Binder design against a STAS/SEC14 domain-containing protein from Povalibacter

A phenylalanine on a target helix is the landmark of this site, with several binder side chains gathered around its ring. The target is a STAS/SEC14 domain-containing protein from Povalibacter, possibly a single domain of it, and the binder is a 71-residue minibinder.

Target sequence: MPFDISQHPDYFVLRLTGTLVGEDLENVARAVQELEDAGPLLNRVTDLTGIELLNVAFPEVQTLADRRRSRHFARPVKSALLAHKPLHIGYARMFQSLNDNPFLQVRLVKSMDEALHWFSE

Starting binder: MAKLTEEQQKRIFEKVKEKNPEIPDEEMEEYKEFIDKMFNGFSPPKIISDEYEDKMVKVLAKVVKEMYKDR

That phenylalanine is target Phe58, initially contacted by binder Met38, Tyr52, Met56, Val59 and Leu60. The binder's second and third helices also cover a target helix bearing Leu87, Gly90, Tyr91, Arg93 and Met94. All structures and binding effects described here are computational predictions, not measurements. Each step makes one edit to the parent, the best design so far, and is compared with it.

Step 1. Leu60Phe reduces predicted binding. Leucine, on the binder's third helix, packs against target Phe58, whereas phenylalanine finds no stable contact, and binder Val59 also loses target Leu98. The larger, stiffer ring probably fits poorly here, despite being hydrophobic. The starting design remains the parent.

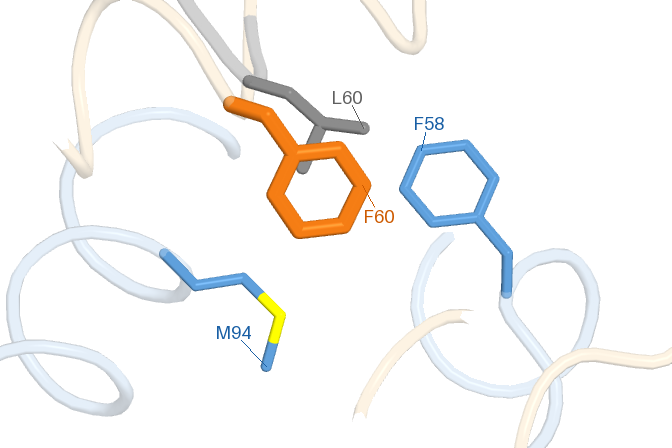
Leu60Phe near target Phe58 and Met94, with the old side chain gray, the new one orange and target residues blue. Only one of the repeated predictions is pictured each time, with dashes for its possible hydrogen bonds; the text counts only contacts that most of the models share.

Step 2. Met56Arg is strongly disfavored by the calculation. Methionine, also on the third helix, lies against target Phe58, and with arginine the binder cannot be placed reliably. Bringing a charge into this nonpolar cluster may cost too much in lost hydration. Met56 stays.

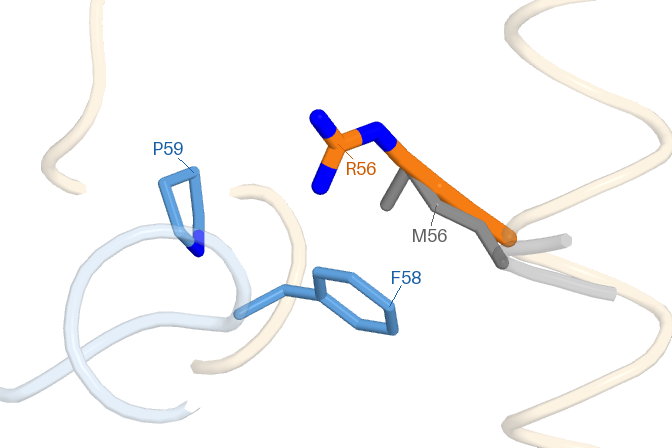
Met56Arg with target Phe58 and Pro59.

Step 3. With Gly41Trp, predicted binding is greatly reduced. This loop glycine only grazes target Ala57 and Pro59. Tryptophan packs against target Pro86, Leu87, Gly90 and Tyr91, and its backbone hydrogen-bonds to Tyr91, but the binder shifts and its Phe34 loses target Leu87 and Tyr91. The new ring seems to compete for surface already in use, so glycine is retained.

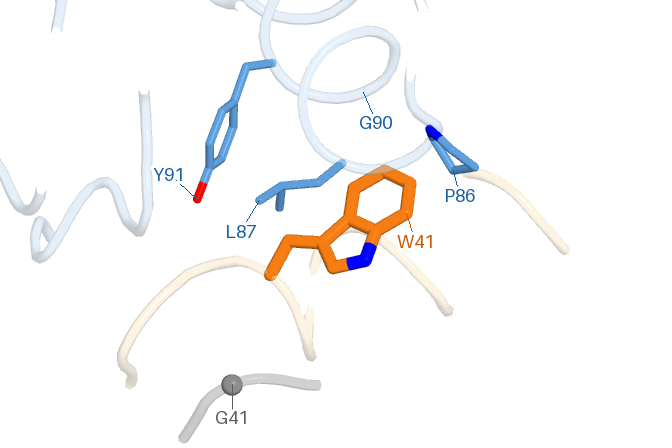
Gly41Trp with target Pro86, Leu87, Gly90 and Tyr91, the old binder overlaid on the new pose.

Step 4. Phe34Asn sharply reduces predicted binding. From the binder's second helix, phenylalanine covers target Leu87, Gly90 and Tyr91. Asparagine leaves the binding arrangement uncertain, plausibly because a small amide cannot replace that broad nonpolar surface. The edit is dropped.

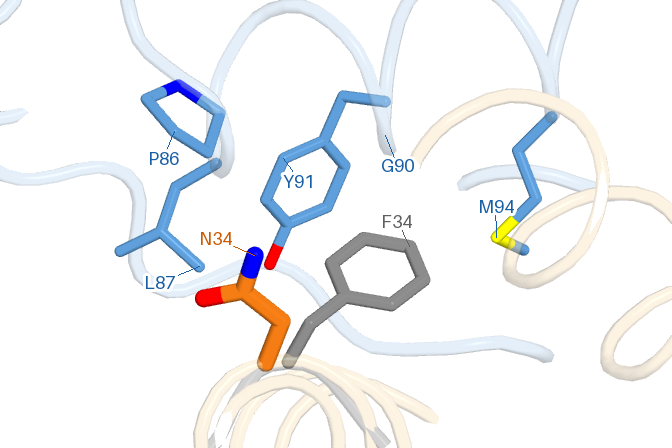
Phe34Asn overlaid on the parent's pose, with target Pro86, Leu87, Gly90, Tyr91 and Met94.

Step 5. Met38Gln improves predicted binding. Methionine, on the second helix, packs against target Ala57, Phe58, Tyr91 and Met94 and forms a backbone-to-backbone hydrogen bond with Phe58. Glutamine still packs against Tyr91 and Met94, while its side chain hydrogen-bonds to Tyr91 and the Phe58 backbone. Similar reach with a polar tip likely satisfies these partners well enough to outweigh the lost packing, including that of binder Leu60 on target Phe58. This design becomes the parent.

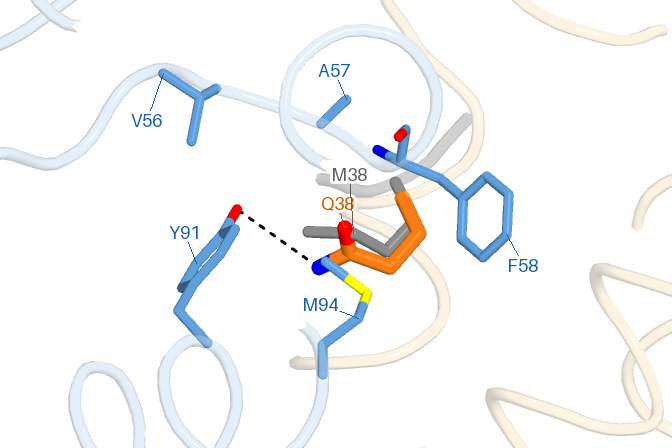
Met38Gln with target Val56, Ala57, Phe58, Tyr91 and Met94.

Step 6. The calculation disfavors Met56Phe. Both side chains pack against target Phe58, so the contacts do not explain the difference. A flexible methionine may simply mold to the target ring better than a second ring can. The parent keeps Met56.

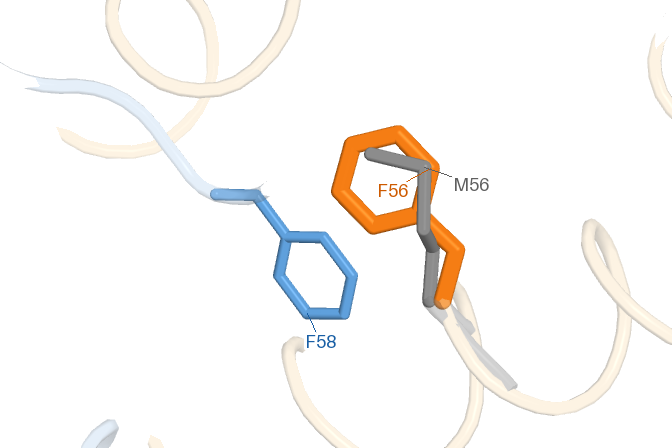
Met56Phe beside target Phe58.

Step 7. Asp70Glu is favored by the calculation. This aspartate near the end of the third helix pairs with target Arg93 in the starting design but has no persistent contact in the parent. Glutamate, longer by a methylene, forms a salt bridge with target Lys110 and packs against target Ile89, suggesting that reach matters. Binder Leu60 regains target Phe58, and binder Lys62 and Glu66 gain packing on target Arg93 and Ile89 respectively, though binder Phe34 loses target Gly90. The parent now carries Met38Gln + Asp70Glu.

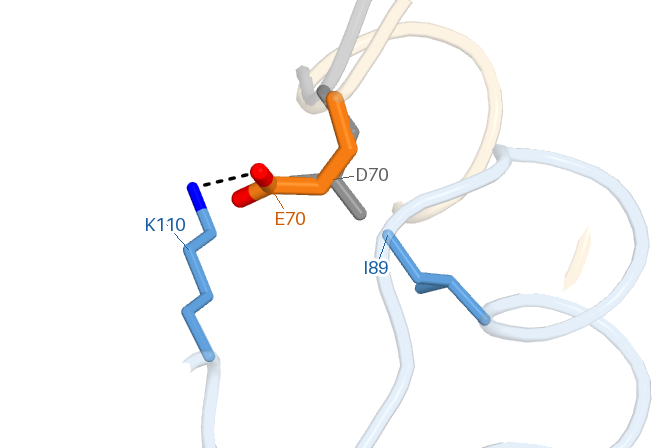
Asp70Glu with target Ile89 and Lys110, the old binder overlaid on the new pose.

Step 8. Predicted binding falls steeply with Phe34Ile. The parent's ring rests on target Leu87, Tyr91 and Met94, and isoleucine yields no dependable model of the complex. Hydrophobicity alone appears insufficient, as a shorter, branched side chain offers no comparable flat face. Phe34 stays.

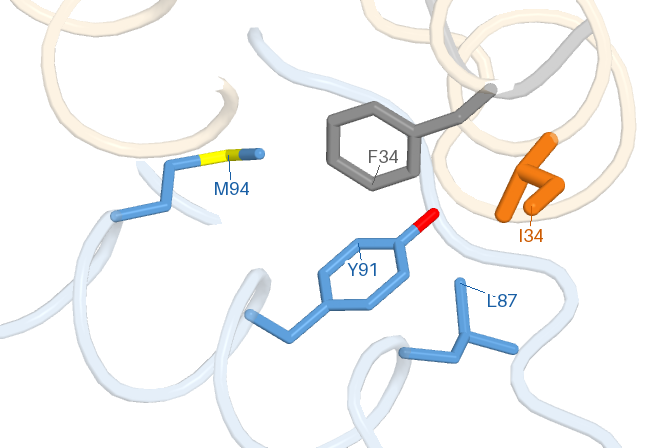
Phe34Ile overlaid on the parent's pose, with target Leu87, Tyr91 and Met94.

Step 9. Gln38Ala is heavily disfavored by the calculation. Alanine hydrogen-bonds to target Phe58 and Tyr91 through its backbone, but glutamine's side-chain bonds and its packing on Tyr91 and Met94 are gone. Binder Lys37 picks up target Leu87 and Tyr91, while binder Val59 loses target Met94 and Ser97. Backbone bonds apparently cannot substitute for a side chain that fills the space. Gln38 is kept.

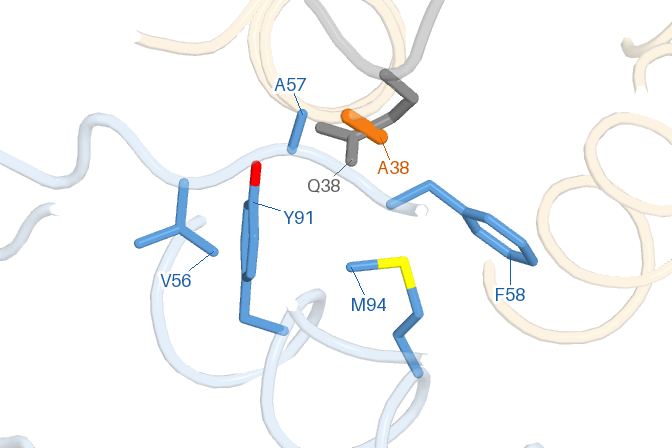
Gln38Ala with target Val56, Ala57, Phe58, Tyr91 and Met94.

Step 10. Phe34Ser greatly reduces predicted binding. The ring that covers target Leu87, Tyr91 and Met94 is removed, and the binder's position becomes uncertain. As with asparagine, a small polar group presumably leaves this patch uncovered. The parent is unchanged.

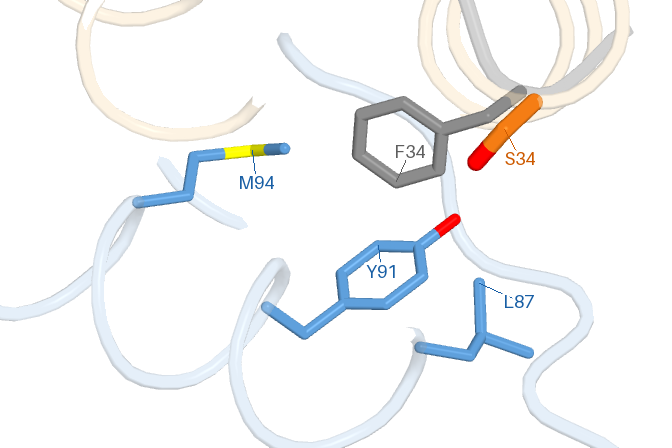
Phe34Ser overlaid on the parent's pose, with target Leu87, Tyr91 and Met94.

Step 11. The calculation strongly disfavors Val63Glu. Valine, on the third helix, sits against target Gly90, Arg93 and Met94. Glutamate adds a salt bridge to Arg93 but gives up Met94, and the binder moves. Its loop residues Phe42 and Ser43 gain contact with target Glu60, while its Phe34, Phe42 and Leu60 lose target Tyr91, Pro59 and Phe58 respectively. The charge pair seems a poor trade for compact nonpolar packing, and Val63 remains.

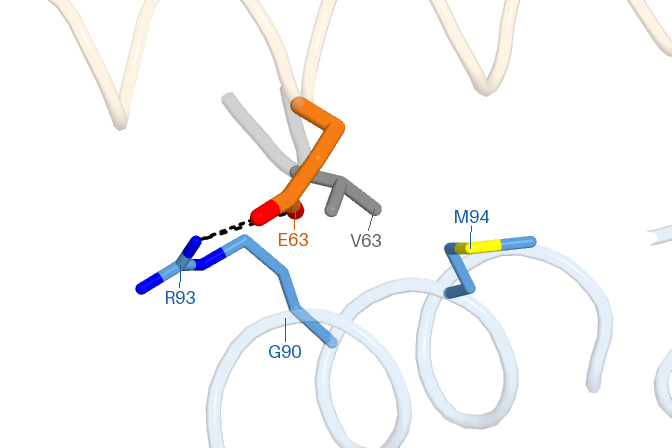
Val63Glu with target Gly90, Arg93 and Met94.

Step 12. Under Phe34Tyr, predicted binding is reduced. Tyrosine keeps target Leu87 and Tyr91, exchanges Met94 for Gly90 and hydrogen-bonds to the Tyr91 backbone, while binder Lys37 gains target Asn55. The loss is milder than with the nonaromatic replacements, which suggests that the ring matters but the hydroxyl does not repay the cost of accommodating it. Phenylalanine is retained.

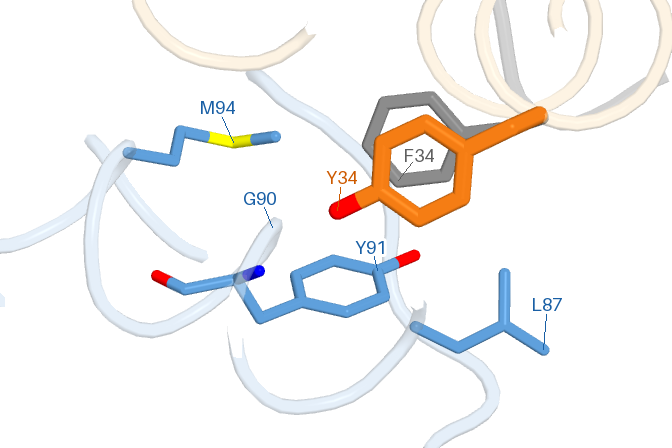
Phe34Tyr with target Leu87, Gly90, Tyr91 and Met94.

Step 13. Gln38Val brings a large reduction in predicted binding. Valine packs against target Phe58, Tyr91 and Met94 and bonds backbone to backbone with Phe58, but cannot make glutamine's side-chain hydrogen bonds. Binder Lys37 gains target Asn55 and Leu87, while binder Lys55, Val59 and Leu60 lose target Leu98, Ser97 and Phe58 respectively. A short nonpolar branch probably lacks both the reach and the polarity that suit this spot. The edit is discarded.

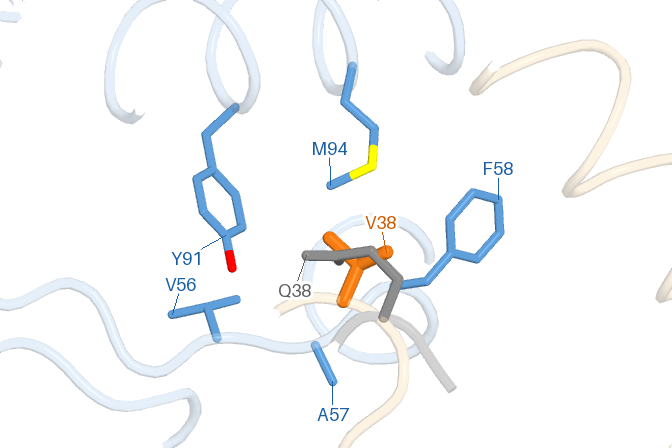
Gln38Val with target Val56, Ala57, Phe58, Tyr91 and Met94.

Step 14. Gln38Tyr is also strongly disfavored by the calculation. Glutamine's fit among target Phe58, Tyr91 and Met94 gives way to a complex that cannot be modelled reliably. Tyrosine can hydrogen-bond, but its ring is likely too bulky for the space. Gln38 stays.

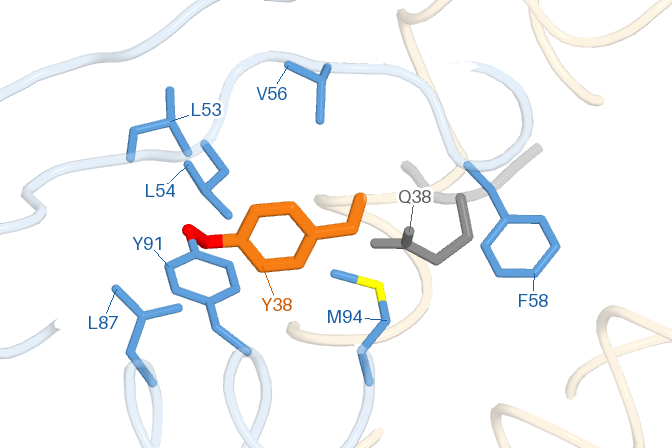
Gln38Tyr with target Leu53, Leu54, Val56, Phe58, Leu87, Tyr91 and Met94.

Step 15. Val59Phe reduces predicted binding by a wide margin. Valine, on the third helix, nestles among target Phe58, Met94, Ser97 and Leu98. Phenylalanine loses Met94, binder Tyr52 and Leu60 lose target Phe58, and binder Lys55 loses target Leu98. Although binder Lys62 gains a hydrogen bond to target Ser97, the ring appears to wedge its neighbors away. The parent keeps valine.

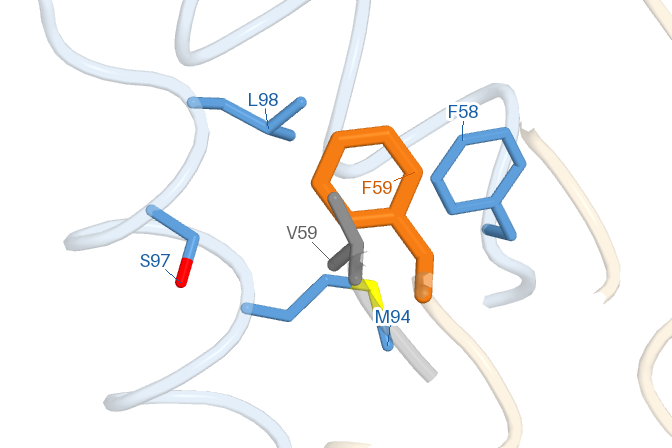
Val59Phe with target Phe58, Met94, Ser97 and Leu98.

Step 16. With Met56Lys, predicted binding is far weaker. Methionine's packing on target Phe58 is given up, and no trustworthy arrangement emerges. Lysine is similarly long and flexible, so its charge is the likely problem, as with arginine. Met56 is kept.

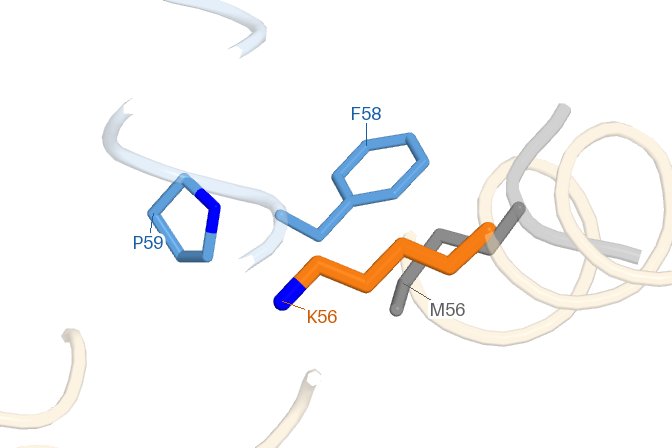
Met56Lys with target Phe58 and Pro59.

The best design overall is Met38Gln + Asp70Glu. Its predicted binding is greatly improved over the start, and its interface is modelled with confidence.

Final binder: MAKLTEEQQKRIFEKVKEKNPEIPDEEMEEYKEFIDKQFNGFSPPKIISDEYEDKMVKVLAKVVKEMYKER

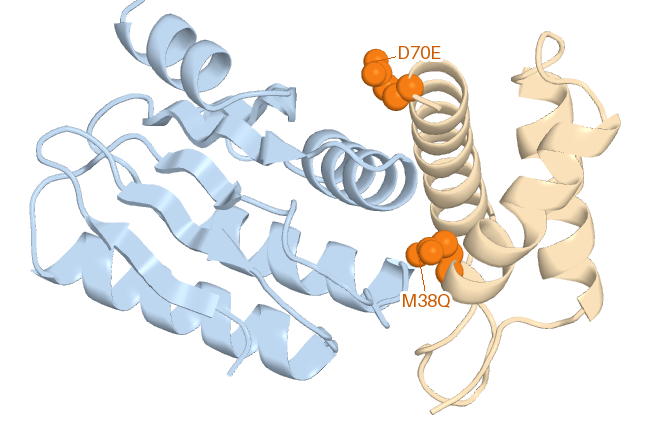
The final complex, with the target pale blue, the binder pale orange and the side chains changed by Met38Gln + Asp70Glu as orange spheres.

For this target, the predictions favor close nonpolar packing around its Phe58 and along the helix bearing its Met94. On the binder, that means methionine at 56, leucine at 60 and compact valines at 59 and 63, with Tyr52 also against target Phe58. Binder position 34 does best with phenylalanine over target Leu87, Tyr91 and Met94.

Polar groups are favored where they can reach a partner without disturbing that packing. Glutamine at binder position 38 hydrogen-bonds to target Tyr91 and the Phe58 backbone, and glutamate at 70 reaches target Lys110, beside the salt bridge from binder Glu66 to target Arg93.

The calculations argue against positive charge at binder position 56, glutamate at 63, nonaromatic residues at 34, short or bulky residues at 38, and added rings at 41, 56, 59 or 60. A new contact that displaces the existing packing tends to leave predicted binding weaker.